# Refining a minibinder against an FMN-binding domain-containing protein

The target is an FMN-binding domain-containing protein from Campylobacterales.

Target sequence: MIKTVLSLLLIATSSFAQVLGDPVALTQRTFGSQSVEIENIILSNAQVAQLSKASMQKIESKLYRIYVAKSGAKTLGYGVLMNNKVRTKNAIGLYLISTDGKMKSIEIVAFYEPKEYLPTSTWLNVFDNKSAKDTLKLYQDIPTTTGATLSARAITDGARGALALLEIVKP

Starting binder sequence: SEDEIDDAKIEKIIKKNAKTREEYIALLKALGKRLFPEFAEVEAKELESLSDEMLKKDARQDLRNLLKKKRQ

Modelled complex:
């Protein structure tokens, strides 16, 4: 009984510790905005098909959460949450995209695979200034890293998804 | 316009289910698990830093989306 209770407590602690960031705070800090507005968007079936084609991946969710960095009426940029499978478990990335549709940065806000597969900040910087017009494929315009190819693919798929989503919905 | 959800209905549901900040957070966690199960843990952490105004706005959005999803 004591071992079972301890195991449950340990599992709960580990699940909480896998959340690595706060999307509102990260979006506000990245763009230096006065506030952040949260947009929860449901895609139509047609928009799901459009996103799948544009991002070259199967889209399983219609519902997306977008953070809009605001100062007064002015939009300064966007944070887009994307969920992508790594190996058997997921990574959640916040894709911070300027109003001109260019990637400003990527923050990994939850990572459910072992931490040694977490992409480095140096590798994440390769997405700087990428847009929906870029190929965004490993071994083409995106390098991979030794021992973390599945994580690199997951984040790259998320980048294509986030950039394409903003072109489709444009909050 | 077409398919709009009545704002008065949304406000009535909110007033029935949440009055305090803690009740708003609990409501949003429940809605988030229904609408965004893949983001639920990230959202739960985020909710603790939102202003009361952001919590209320997010609750209205989530209820509207939940009711819209049910009609489809």
């Amino acid at each position: 009984m004591i071992k079972t209770v301890l195991s449950l407590l340990l599992i709960a602690t580990s699940s909480f510790a896998q959340v690595l960031g706060d999307p509102v705070a990260l979006t506000q800090r990245t763009f230096g905005s006065q506030s952040v507005e949260i947009e929860n968007i449901i895609l139509s079936n047609a928009q799901v098909a459009q996103l799948s084609k544009a991002s070259m991946q199967k889209i399983e969710s219609k519902l997306y959460r977008i953070y809009v960095a605001k100062s007064g009426a002015k939009t300064l940029g966007y944070g887009v949450l994307m969920n992508n499978k790594v190996r058997t478990k997921n990574a959640i990335g916040l894709y911070l995209i300027s109003t001109d549709g260019k990637m400003k940065s990527i923050e990994i806000v939850a990572f459910y695979e072992p931490k040694e597969y977490l992409p480095t900040s140096t590798w994440l910087n390769v997405f700087d200034n990428k847009s929906a017009k870029d190929t965004l494929k490993l071994y083409q315009d995106i390098p991979t890293t030794t021992g973390a190819t599945l994580s690199a693919r997951a984040i790259t798929d998320g980048a294509r998804g986030a950039l394409a989503l903003l072109e489709i919905v444009k909050p | 316009s077409e398919d709009e959800i009545d704002d008065a209905k949304i406000e009535k549901i909110i007033k029935k289910n949440a009055k305090t900040r803690e009740e708003y957070i609990a409501l949003l966690k429940a809605l988030g698990k229904r609408l965004f199960p893949e983001f639920a843990e990230v959202e739960a952490k985020e909710l603790e830093s939102l202003s009361d105004e952001m919590l209320k706005k997010d609750a209205r959005q989530d209820l509207r989306n939940l009711l819209k999803k049910k009609r489809q």

All structures and binding effects described here are computational predictions, and none has been measured.

## Round 1: Gln61Leu

Gln61, in the binder's fourth helix, hydrogen-bonds to the backbone of target Ile38 and Asn40. Replacing it with leucine is expected to reduce affinity sharply relative to the starting design.

The model finds no reliable placement for the variant. Leucine's side chain cannot form hydrogen bonds, so it probably leaves polar backbone groups on this target strand without a partner. Gln61 stays.

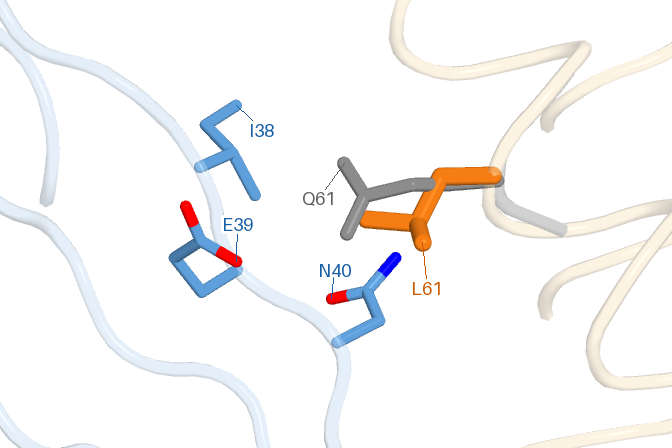
Gln61Leu laid onto the earlier pose, with the old side chain gray, the new one orange, and target Ile38, Glu39 and Asn40 blue. Dashes in these pictures mark polar contacts in a single prediction; the text goes by what most predictions agree on, which may be fewer bonds.

## Round 2: Asn17Tyr + Asp58Tyr

Binder Asn17, in the first helix, has no lasting contact with the target. Asp58, in the fourth, hydrogen-bonds to target Asn40 and forms a salt bridge with target Arg65. With tyrosine at both positions, the design is predicted to bind far more weakly, and neither is kept.

Tyr17 makes no steady contact either. Tyr58 lies against target Ile38 and bonds to its backbone, but the salt bridge disappears, and binder Gln61 and Asn65 lose their bonds to the Asn40 backbone. These losses may matter, although this round cannot divide the blame between the substitutions.

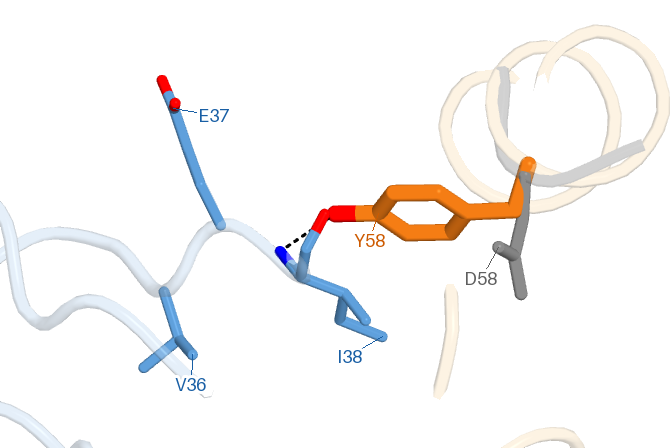
Asp58Tyr beside target Val36, Glu37 and Ile38, with the old binder laid onto the new pose.

## Round 3: Phe36Trp + Glu41His

Phe36, in a binder loop, rests against target Asn40, Leu63 and Tyr64, while Glu41, in the third helix, hydrogen-bonds to target Tyr112. Changing them to tryptophan and histidine is expected to hurt greatly.

No convincing complex emerges, and the pair is dropped. The larger ring may crowd its neighbors, histidine may fail to replace the carboxylate as a partner for Tyr112, or both may happen.

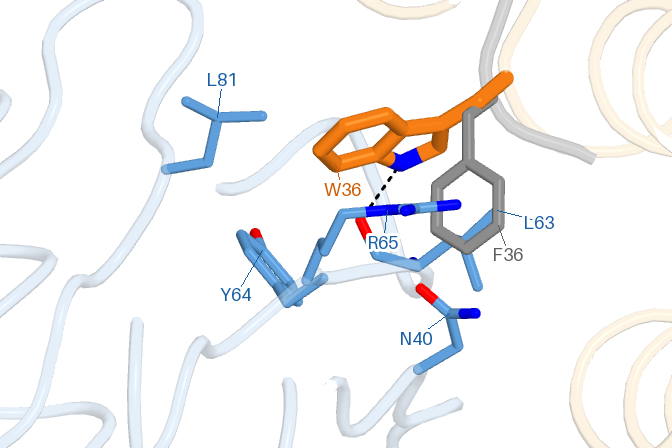
Phe36Trp among target Asn40, Leu63, Tyr64, Arg65 and Leu81.

## Round 4: Ser49Asn

Ser49, at the end of the binder's third helix, hydrogen-bonds to target Asp22. With asparagine here, the design is more likely to bind, by the model, and becomes the best design so far.

Asn49 only grazes Asp22 in this structure, so the contacts do not explain the gain.

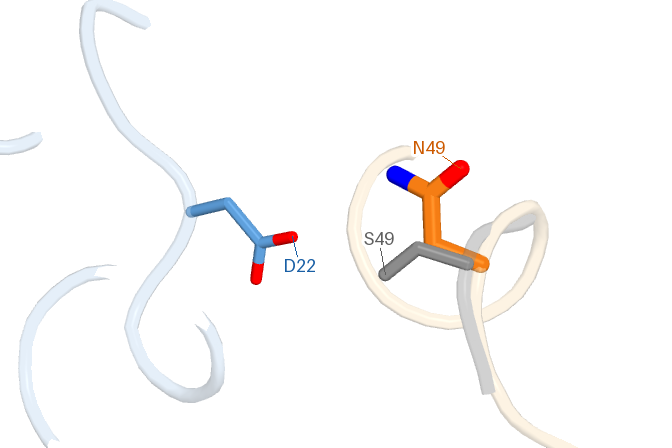
Ser49Asn next to target Asp22.

## Round 5: Phe39Gln

Binder Phe39, in the third helix, lays its ring across target Leu81, Met82, Asn83 and Ile92. Glutamine in its place is predicted to be very harmful.

The variant cannot be positioned on the target with confidence. This patch of strand is largely hydrophobic, and a smaller, polar amide probably covers it poorly. Phe39 is retained.

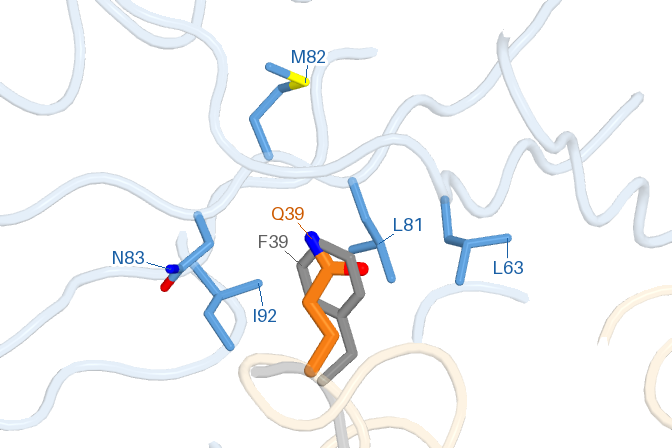
Phe39Gln laid onto the earlier pose, near target Leu81, Met82, Asn83 and Ile92.

## Round 6: Val42Lys

One helical turn further along the binder, Val42 nestles against target Pro23 and Val109. The lysine variant is much less likely to bind, by the model, and is set aside.

Its bound arrangement is uncertain. Lysine likely forces a long, charged side chain into a nonpolar space, where shedding water from the charge is costly.

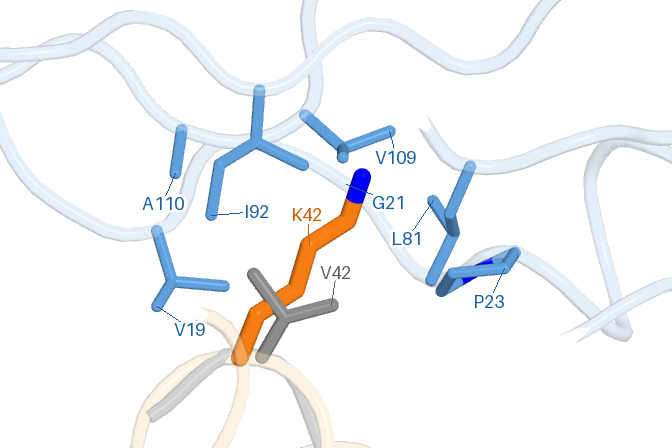
Val42Lys laid onto the earlier pose, among target Val19, Pro23, Ile92 and Val109.

## Round 7: Lys45Gln

Lys45, also in the binder's third helix, leans on target Val19. Exchanging it for glutamine is predicted to be harmless but brings no gain, so lysine stays.

Gln45 touches the same valine. The contact probably depends on the methylene groups that both side chains offer, with little role for the charge.

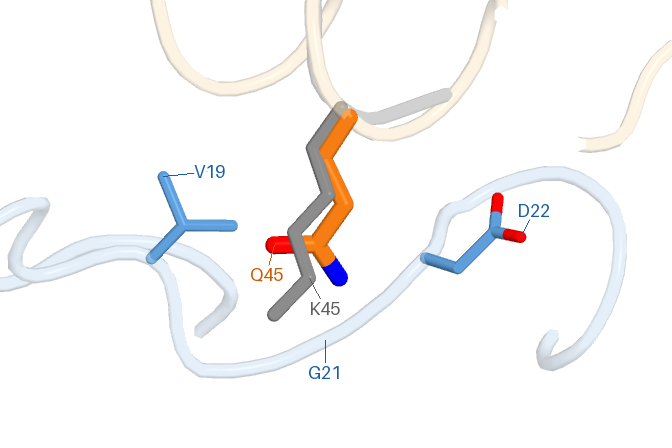
Lys45Gln beside target Val19, Gly21 and Asp22.

## Round 8: Phe36Gln

Binder Phe36, whose ring meets target Asn40, Leu63 and Tyr64, now becomes glutamine. This substitution is expected to enhance affinity, and it joins Asn49 in the best design so far.

Gln36 still touches Leu63 and adds a hydrogen bond to its backbone. Nearby, target Asn40 gains a hydrogen bond with binder Gln61 and loses one with binder Asp62. A slender, flexible side chain may fit this site better than a rigid ring, whether or not the new backbone bond contributes.

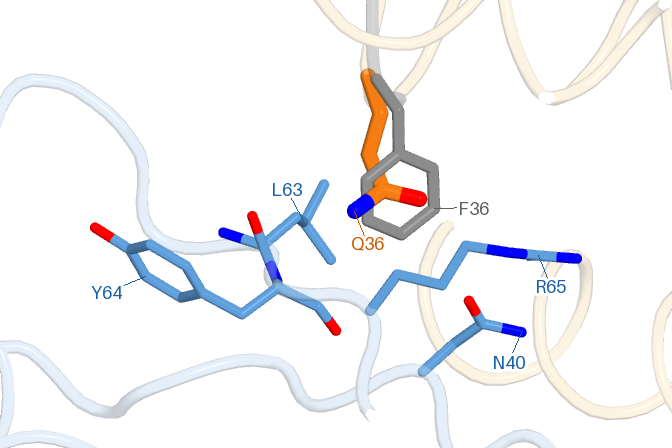
Phe36Gln near target Asn40, Leu63, Tyr64 and Arg65, with the old binder laid onto the new pose.

## Round 9: Asn65Thr + Lys69Leu

Both positions lie in the binder's fourth helix. Asn65 bonds to the backbone of target Asn40 and touches target Ile42 and Leu63, while Lys69 only brushes Ile42. With threonine and leucine, the design is predicted to bind more tightly, and both are carried forward.

Thr65 hydrogen-bonds to Asn40 and fits against it, Ile42 and Leu63, while Leu69 settles onto Ile42. Elsewhere, binder Asp62 regains its bond to Asn40, and binder Met54 loses contact with target Val24 and Ile38. Better nonpolar cover for Ile42 is a plausible reason for the gain, but neither substitution can be credited alone.

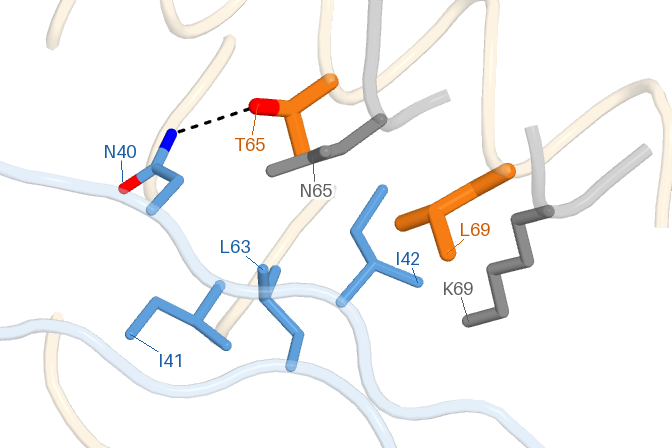
Asn65Thr + Lys69Leu beside target Asn40, Ile41, Ile42 and Leu63.

## Round 10: Thr65Val

Binder Thr65 combines a hydrogen bond to target Asn40 with contacts to Asn40, Ile42 and Leu63. Valine has nearly the same shape, with a methyl group in place of the hydroxyl. The swap is expected to hurt, so threonine remains.

Val65 keeps Ile42 and Leu63 but loses Asn40, and binder Gln61 sits less closely against target Glu39 and Asn40. Because shape changes so little, the hydroxyl is the likely source of threonine's advantage.

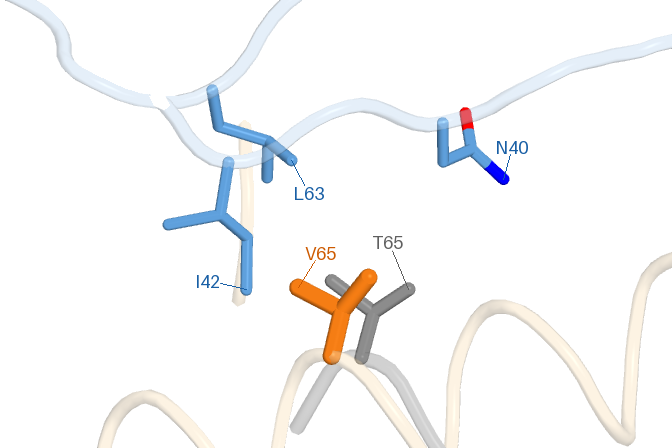
Thr65Val near target Asn40, Ile42 and Leu63.

## Round 11: Asn49Tyr + Leu69Thr

In the best design so far, binder Asn49 hydrogen-bonds to target Asp22, and binder Leu69 covers target Ile42. Introducing tyrosine and threonine together is expected to reduce affinity severely, and both are discarded.

The model settles on no trustworthy complex. Tyrosine may be too bulky beside Asp22, or threonine too short and polar to cover Ile42, but their effects cannot be separated.

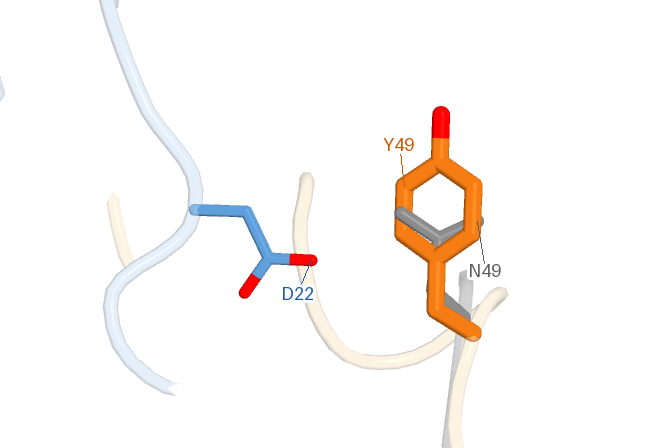
Asn49Tyr laid onto the earlier pose, next to target Asp22.

## Round 12: Asp58Glu

Binder Asp58 pairs with target Arg65 in a salt bridge, and glutamate carries the same charge on a longer arm. Predicted binding is essentially unchanged, so aspartate is kept.

Glu58 gives up the salt bridge and lies against target Ile38. Either the new contact offsets the loss, or this particular bridge contributes little.

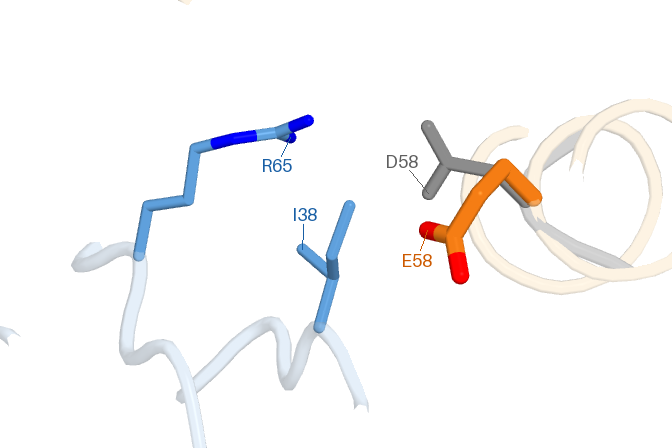
Asp58Glu with target Ile38 and Arg65.

## Round 13: Gln36Met

Binder Gln36 touches target Leu63 and bonds to its backbone. With methionine, the design is about as likely to bind, by the model, and glutamine stays.

Met36 lacks the hydrogen bond but stretches along target Leu63, Tyr64 and Arg65. The bond therefore seems replaceable, and the flexible, unbranched shape common to both residues may be what suits the site.

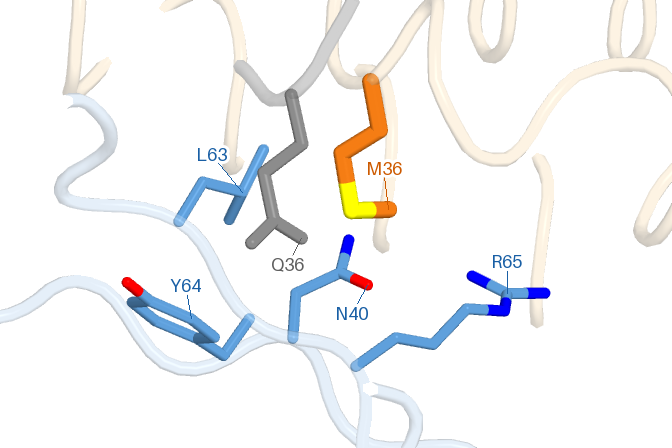
Gln36Met among target Asn40, Leu63, Tyr64 and Arg65.

## Round 14: Asn17Tyr

Binder Asn17, which makes no steady contact with the target, now changes to tyrosine on its own. The substitution is predicted to be very harmful and is rejected.

Tyr17 has no stable target contact either, so the interface offers no explanation, though an effect on the binder's own fold is possible. This substitution could also account for the loss in round 2, which leaves the effect of Asp58Tyr unknown.

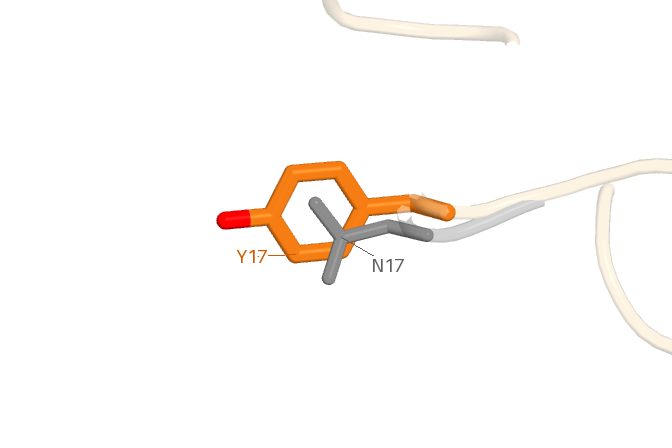
Asn17Tyr, with no target residue close enough to be drawn.

## Round 15: Gln36Pro

Proline replaces binder Gln36, the loop residue that touches target Leu63 and bonds to its backbone. The variant is predicted to bind much more weakly and is not kept.

Pro36 still meets Leu63, without the bond, and the binder shifts. Its Leu35 slides from target Leu63 to Tyr64 and Arg65, while its Asn49 and Leu50 lose target Asp22 and Val24, respectively. Since methionine does well without the bond, proline's constraint on the loop backbone is the likelier cause.

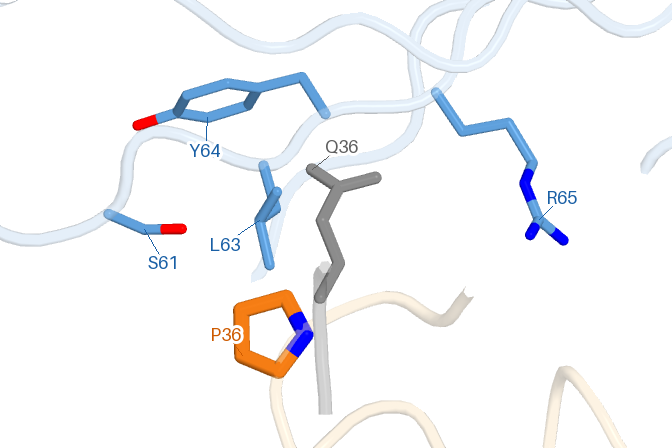
Gln36Pro near target Ser61, Leu63, Tyr64 and Arg65.

## Round 16: Gln61Tyr

Binder Gln61 bonds to the backbone of target Ile38 and Asn40 and lies along Glu39 and Asn40. Tyrosine here is expected to reduce affinity, so glutamine is retained.

Tyr61 preserves the contacts with Glu39 and Asn40, including the Asn40 backbone bond, but loses the bond to Ile38. Binder Asp58 also loses its salt bridge with target Arg65. Together with the leucine result, this suggests that the strand favors an amide, which can donate and accept hydrogen bonds through separate atoms.

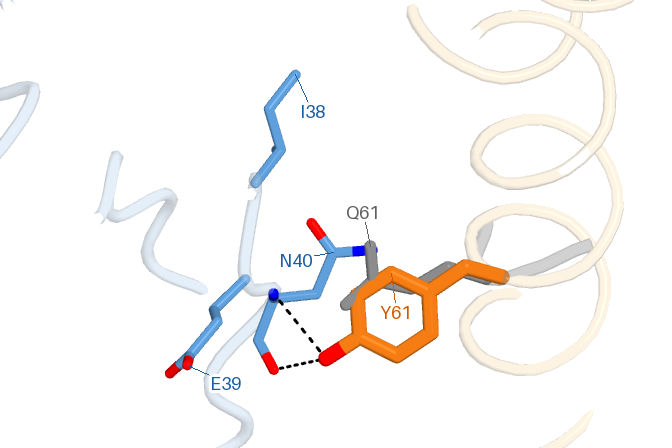
Gln61Tyr beside target Ile38, Glu39 and Asn40.

## Round 17: Phe39Val

Binder Phe39 spans target Leu81, Met82, Asn83 and Ile92, and valine offers a smaller hydrophobic group. This variant is far less likely to bind, by the model, and Phe39 stays.

Val39 reaches only Leu81 and Ile92, and binder Glu38 loses touch with Asn83. A new salt bridge between binder Asp62 and target Arg65 apparently does not compensate. Taken with the glutamine result, this suggests that the site needs both size and nonpolar character.

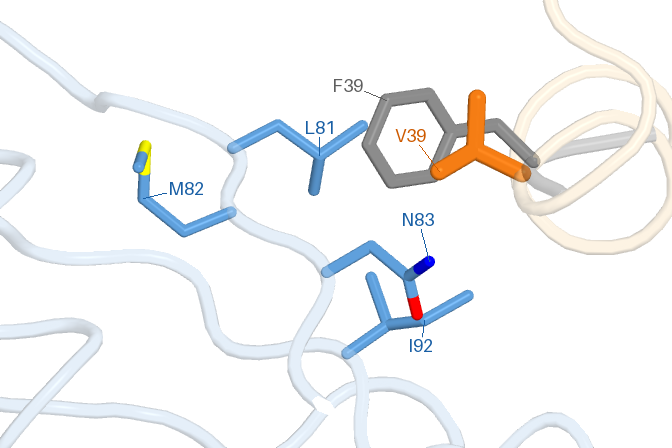
Phe39Val with target Leu81, Met82, Asn83 and Ile92.

## The final design

The best design overall carries Phe36Gln + Ser49Asn + Asn65Thr + Lys69Leu. It is predicted to bind far more tightly than the starting design, and its interface is modelled with confidence.

Final binder sequence: SEDEIDDAKIEKIIKKNAKTREEYIALLKALGKRLQPEFAEVEAKELENLSDEMLKKDARQDLRTLLKLKRQ

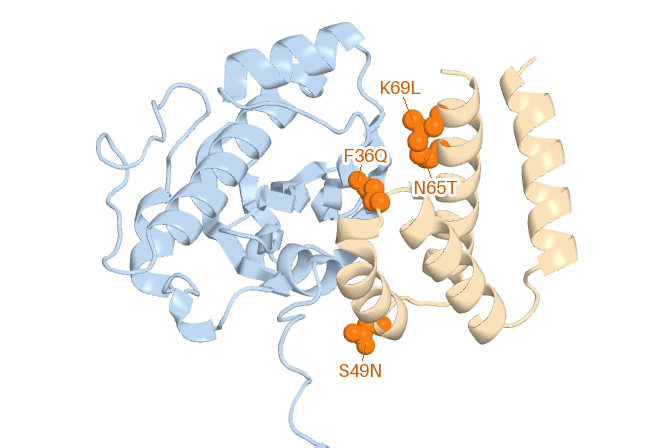
The final complex, with the target pale blue, the binder pale orange, and the side chains that differ from the start as orange spheres.

## What this target wants from a binder

The predictions favor a hydrophobic anchor on the binder's third helix: a large ring at position 39 over target Leu81, Met82, Asn83 and Ile92, and a compact nonpolar residue at 42 against target Pro23 and Val109.

On the fourth helix, they favor polar partners for the target strand around Asn40. Glutamine at 61 pairs with the backbone, and threonine at 65 combines a hydrogen bond with nonpolar contact. Leucine at 69 covers target Ile42, although its contribution is never isolated.

Binder position 36 does best with a flexible, unbranched residue such as glutamine or methionine, and 49 does better with asparagine than serine. Position 45 tolerates glutamine, and 58 tolerates glutamate. Binder Glu43 and Glu46 form salt bridges with target Arg65 in both the starting and final models, but their importance is untested.

The predictions argue against a smaller or polar residue at binder position 39, lysine at 42, proline at 36, and the loss of hydrogen bonds at 61 or 65. They also disfavor tyrosine at 17, even though that position makes no steady contact with the target.